A binder at this site on a DUF3823 domain-containing protein from Bacteroidota faces mixed chemistry. The strands and loops present aromatic rings that can be shielded from water, alongside serines and charged groups that need polar partners when covered.

Target sequence: MKKYIINVAFSLILLSFVGCGKDNYDAPESTLTGRVVFQGQALQVRGTDERVRLQLYQDGYAKRDPIEVFVGQDGSFSAKLFDGHYKLVTRDGNGPWVNSRDTTEVELRGTTSVDLEVTPYFTIANPSISLDGNMMNTSFTINQVVETAEIDRVILLLNSTSFVDDGFNVMRREFTSNINIGSNSLSADFSEEDKAMNAKTLFGRICVWTKGADQGIYSPVVRLR

Starting nanobody: QVQLQESGGGLVQPGGSLRLSCAASGLTSSDFAMGWFRQAPGKEREFVAMITWITDETDYADSVKGRFTISRDNGKNTVYLQMDSLKPEDTAVYYCAAGPFGVAPYTEEVDYFSWGQGTQVTVSS

All structures here are models, and the binding outcomes are predicted from them rather than measured. Numbering runs sequentially along each chain, not by an antibody scheme. Mutated residues always belong to the nanobody, whose binding loops are CDR1, CDR2 and CDR3.

Problem: In CDR3, D111 hydrogen-bonds to target S162, and F113 rests against target F163. What follows from D to L at position 111 with F to M at position 113?

Solution: The pair is predicted to destabilize the complex greatly, and no reliable binding arrangement emerges. Leucine's side chain cannot hydrogen-bond and methionine has no ring, so either loss could be responsible.

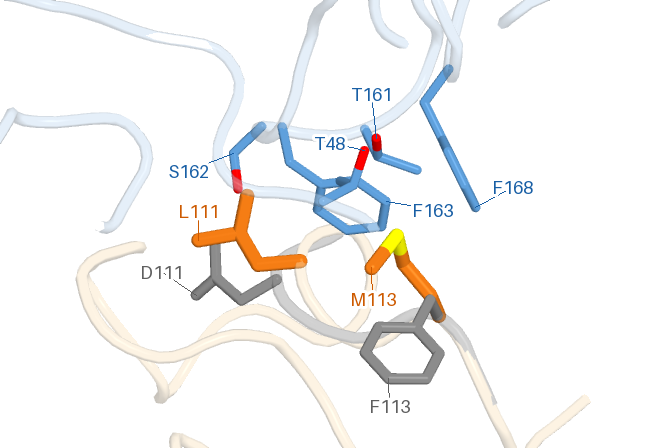
D to L at position 111 and F to M at position 113 are overlaid on the earlier pose, with old side chains gray, new ones orange, and target residues, including S162 and F163, blue. Only one of the repeated predictions is pictured each time, with dashes for its possible hydrogen bonds; the description keeps to bonds found in a majority of the models.

Problem: V110 in CDR3 contacts target T201 and F203 while its backbone hydrogen-bonds to target S162. How does V to L at position 110 fare?

Solution: By the model, this candidate is far less likely to bind than the start, and its placement is uncertain. Leucine branches farther from the backbone than valine, a shape that may fit poorly.

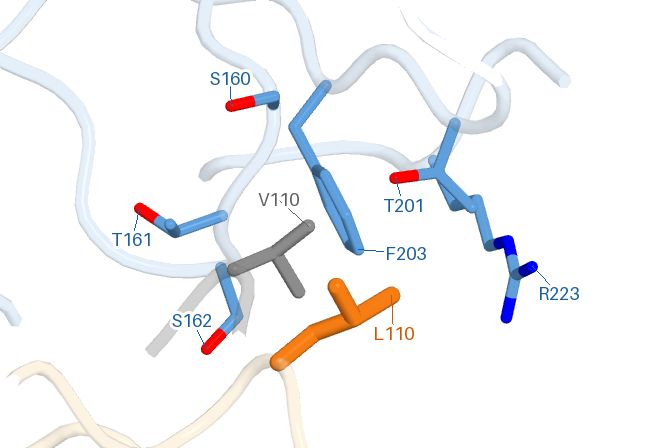
V to L at position 110 appears near target S162, T201 and F203.

Problem: With the same valine against target S162, T201 and F203, what about V to Y at position 110?

Solution: Tyrosine is predicted to stabilize the complex, making this the best design so far. It keeps valine's contacts and adds packing and a hydrogen bond with target R223, which loses its salt bridge to binder E108. A flat ring with a polar tip apparently more than repays that loss.

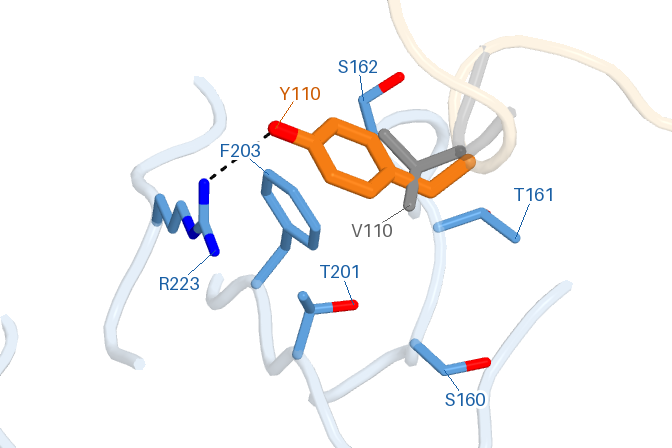
V to Y at position 110 appears near target T201, F203 and R223.

Problem: With Y110 carried forward, V103 in CDR3 lies against target S162 and F163. What does V to F at position 103 do?

Solution: Binding becomes much less likely in the model, which cannot place the nanobody confidently. The ring may be too bulky for valine's space.

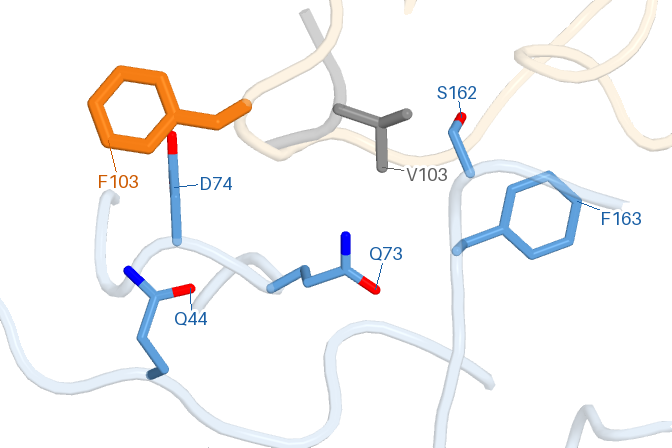
V to F at position 103 is overlaid on the earlier pose near target S162 and F163.

Problem: Y112 in CDR3 only grazes target F163. How does Y to D at position 112 compare?

Solution: Strong destabilization is predicted, without a dependable pose. So light a contact does not explain this; perhaps tyrosine supports the loop's shape.

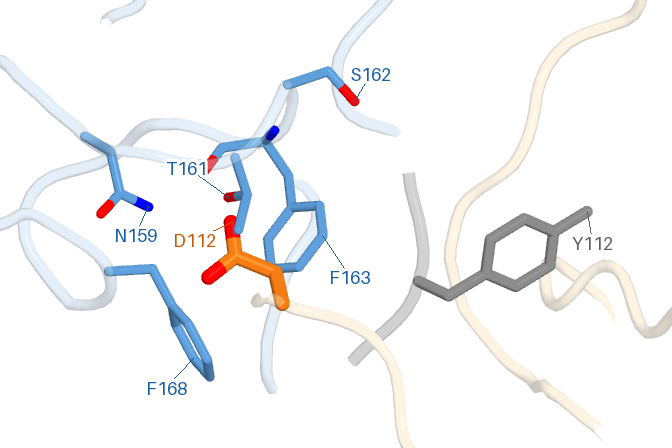
Y to D at position 112 is overlaid on the earlier pose near target T161 and F163.

Problem: F113 leans on target F163. What is the effect of F to R at position 113?

Solution: The model rates this candidate far less likely to bind and finds no clear fit. A flexible, charged side chain probably substitutes poorly for a nonpolar ring here.

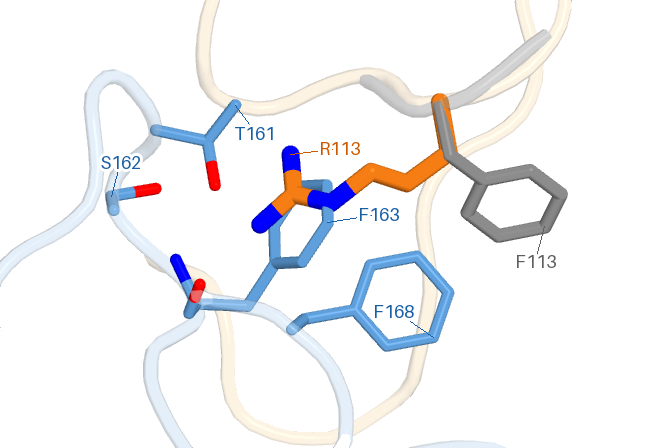
F to R at position 113 is overlaid on the earlier pose near target F163 and F168.

Problem: D56 in CDR2 brushes target K80, and D111 hydrogen-bonds to target S162. What comes of D to E at position 56 with D to Y at position 111?

Solution: Together they are predicted to destabilize the complex severely, leaving its geometry unresolved. Glutamate keeps the charge, whereas tyrosine replaces a compact acceptor with a large ring. That makes position 111 the likelier cause, though neither mutation is isolated.

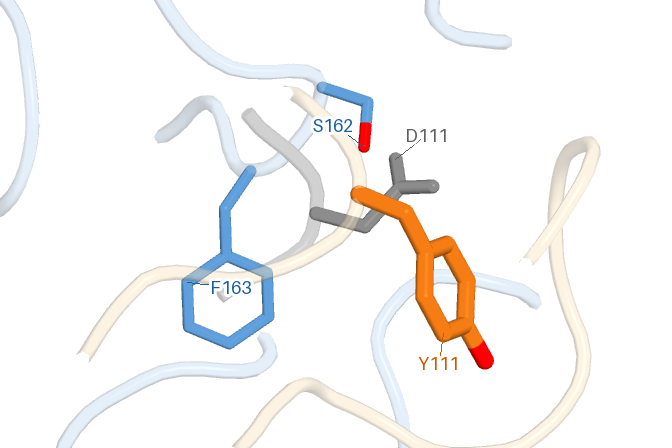
D to Y at position 111 appears beside target S162 and F163.

Problem: V103 touches target S162 and F163. What happens with V to N at position 103?

Solution: This candidate is much less likely to bind, by the model. The nanobody shifts, and N103 meets target D74. Binder A104 and Y106 now contact target F163, while binder F113 leaves it. A polar amide seems ill suited to valine's place beside the ring.

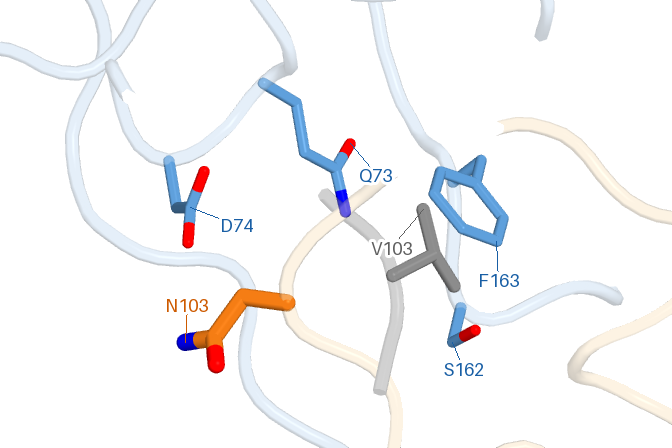
V to N at position 103 appears with target D74, S162 and F163.

Problem: S29 in CDR1 touches target F70 and has a backbone hydrogen bond with target E50. I54 in CDR2 touches target S78 and A79 and has one with target K80. How do S to G at position 29 and I to V at position 54 fare?

Solution: The pair is predicted to stabilize the complex, and both join Y110 in the best design so far. G29 only skims target E50 and F70, while V54 keeps isoleucine's contacts and adds packing against target K80. Smaller residues may let these loops settle more comfortably, but neither mutation can be credited alone.

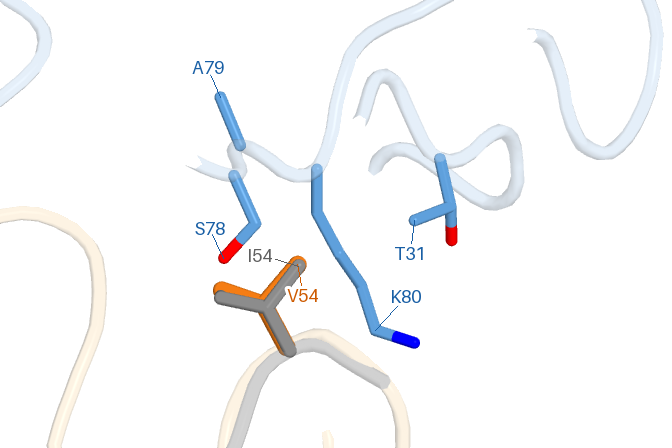
I to V at position 54 appears with target S78, A79 and K80.

Problem: In this new background, Y112 still has little contact with target F163. What does Y to G at position 112 do?

Solution: The modelled complex is greatly destabilized and has no trustworthy pose. Glycine removes the ring and frees the backbone, possibly loosening CDR3.

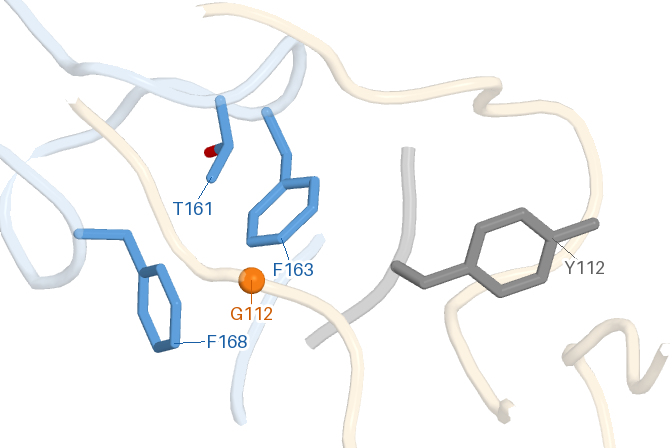
Y to G at position 112 is overlaid on the earlier pose near target T161, F163 and F168.

Problem: D31 in CDR1 hydrogen-bonds to target S78, and V103 contacts target S162 and F163. What follows from D to G at position 31 with V to I at position 103?

Solution: The model makes binding far less likely. In a shifted pose, G31 has no consistent partner and I103 merely brushes target Q73, D74 and F163. The lost hydrogen bond, the added bulk or both may be responsible.

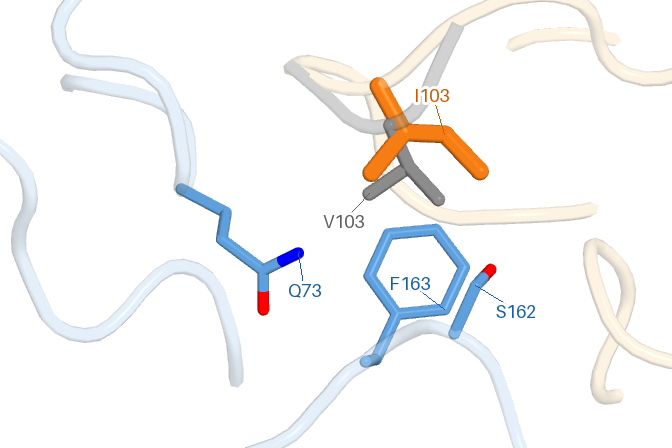
V to I at position 103 appears with target Q73, S162 and F163.

Problem: T55 in CDR2 skims target T31, T33 and S78, while Y110 engages target S162, T201, F203 and R223. What about T to N at position 55 with Y to K at position 110?

Solution: A large loss of complex stability is predicted, with no convincing placement. Lysine gives up the ring and could repel target R223, although N55 may also contribute.

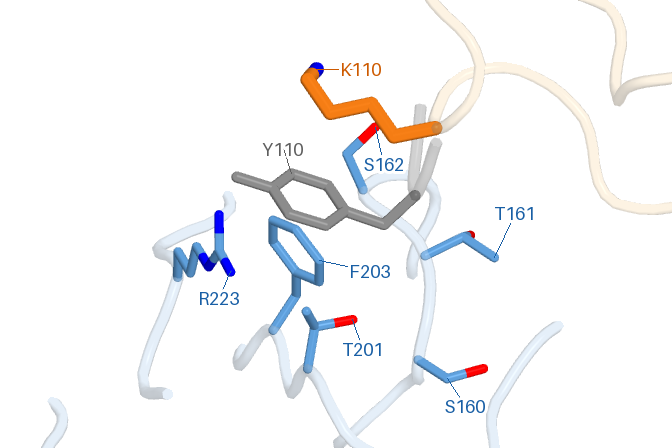
Y to K at position 110 appears near target T201, F203 and R223.

Problem: P100 in CDR3 sits against target F163, and D111 bonds to target S162. How do P to T at position 100 and D to G at position 111 compare?

Solution: By the model, the candidate is much less likely to bind, and its orientation is uncertain. Both mutations could make the loop floppier, and glycine lacks aspartate's hydrogen-bonding side chain.

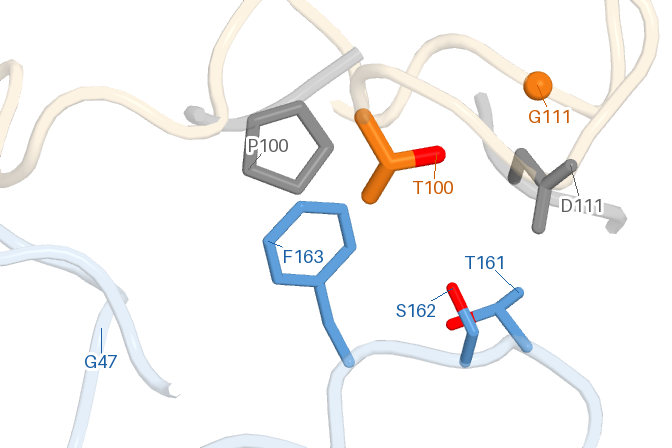
P to T at position 100 and D to G at position 111 appear near target S162 and F163.

Problem: D111 bonds to target S162 as Y112 grazes target F163. What results from D to T at position 111 with Y to R at position 112?

Solution: These mutations are predicted to destabilize the complex sharply, and no pose is reliable. Threonine may not reproduce aspartate's bond, or arginine may disturb the loop.

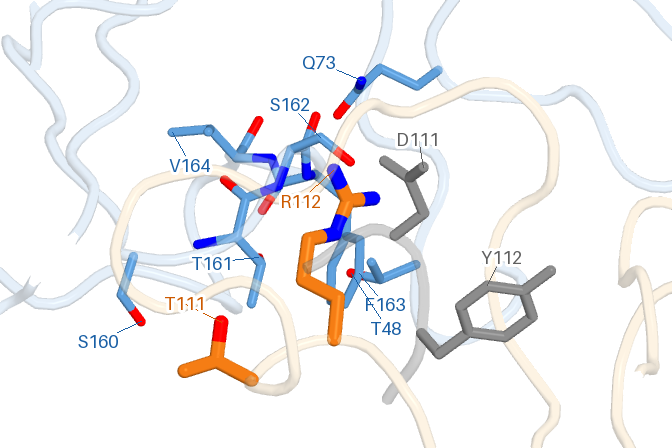
D to T at position 111 and Y to R at position 112 are overlaid on the earlier pose near target S162 and F163.

Problem: Y112 lightly touches target F163. What happens with Y to A at position 112?

Solution: Modelled binding is far less likely, with no settled arrangement. The contacts again offer little explanation, but similar results with aspartate, glycine and alanine suggest a structural role for tyrosine.

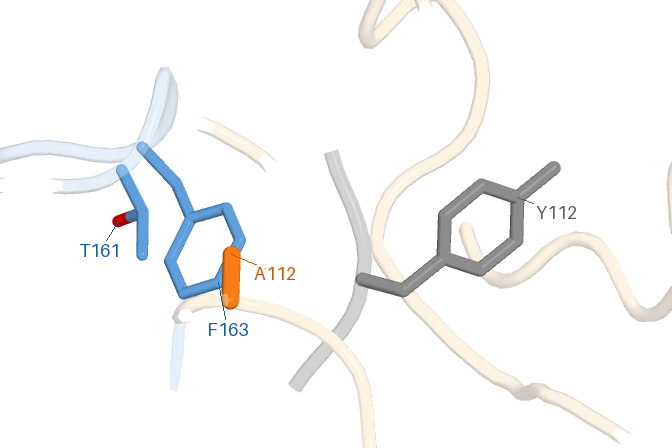
Y to A at position 112 is overlaid on the earlier pose near target T161 and F163.

Problem: In CDR3, F101 lies on target G72, S76 and F77, while G102 skims target G72, Q73, D74 and S76. What comes of F to W at position 101 with G to Q at position 102?

Solution: The prediction is a much less stable complex. The pose moves, leaving W101 only glancing contacts. Q102 hydrogen-bonds to target Q73 and S162 and meets target F163, and binder V103 gains a backbone hydrogen bond with target D74. However, binder V103 and F113 both lose target F163, suggesting that the new bonds cannot replace the original packing.

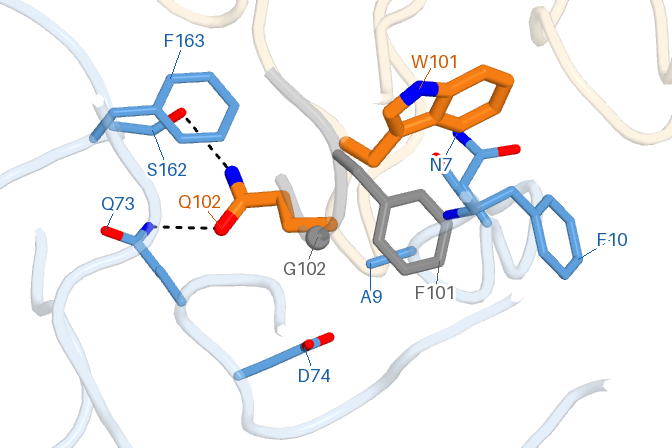
F to W at position 101 and G to Q at position 102 appear with target Q73, D74, S162 and F163.

The best design overall carries S to G at position 29, I to V at position 54 and V to Y at position 110. By the model it is far more likely to bind than the start, though confidence in its interface is moderate.

Final sequence: QVQLQESGGGLVQPGGSLRLSCAASGLTGSDFAMGWFRQAPGKEREFVAMITWVTDETDYADSVKGRFTISRDNGKNTVYLQMDSLKPEDTAVYYCAAGPFGVAPYTEEYDYFSWGQGTQVTVSS

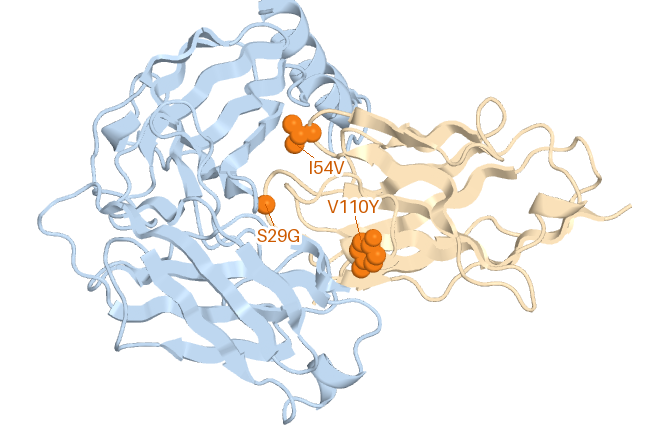
The final complex shows the target in pale blue, the binder in pale orange, and side chains that differ from the start as orange spheres.

For this target, the predictions favor a CDR3 that surrounds target F163 with P100, a small nonpolar V103 and an aromatic F113, while binder F101 covers target G72, S76 and F77. Target S162 takes hydrogen bonds from binder D111 and the backbone of Y110, whose hydroxyl-bearing ring also reaches target R223.

Elsewhere, they favor the small G29 and V54 as a pair. Polar contacts complete the modelled interface: binder T28 with target E50, binder S30 and D31 with target S78, and binder D56 in a salt bridge with target K80. The predictions argue against larger or polar residues at binder position 103, leucine at 110, arginine at 113, enlarging 101 and 102 together, and removing Y112 despite its slight contact. Keeping D111 also looks prudent, although it is only ever changed alongside another residue.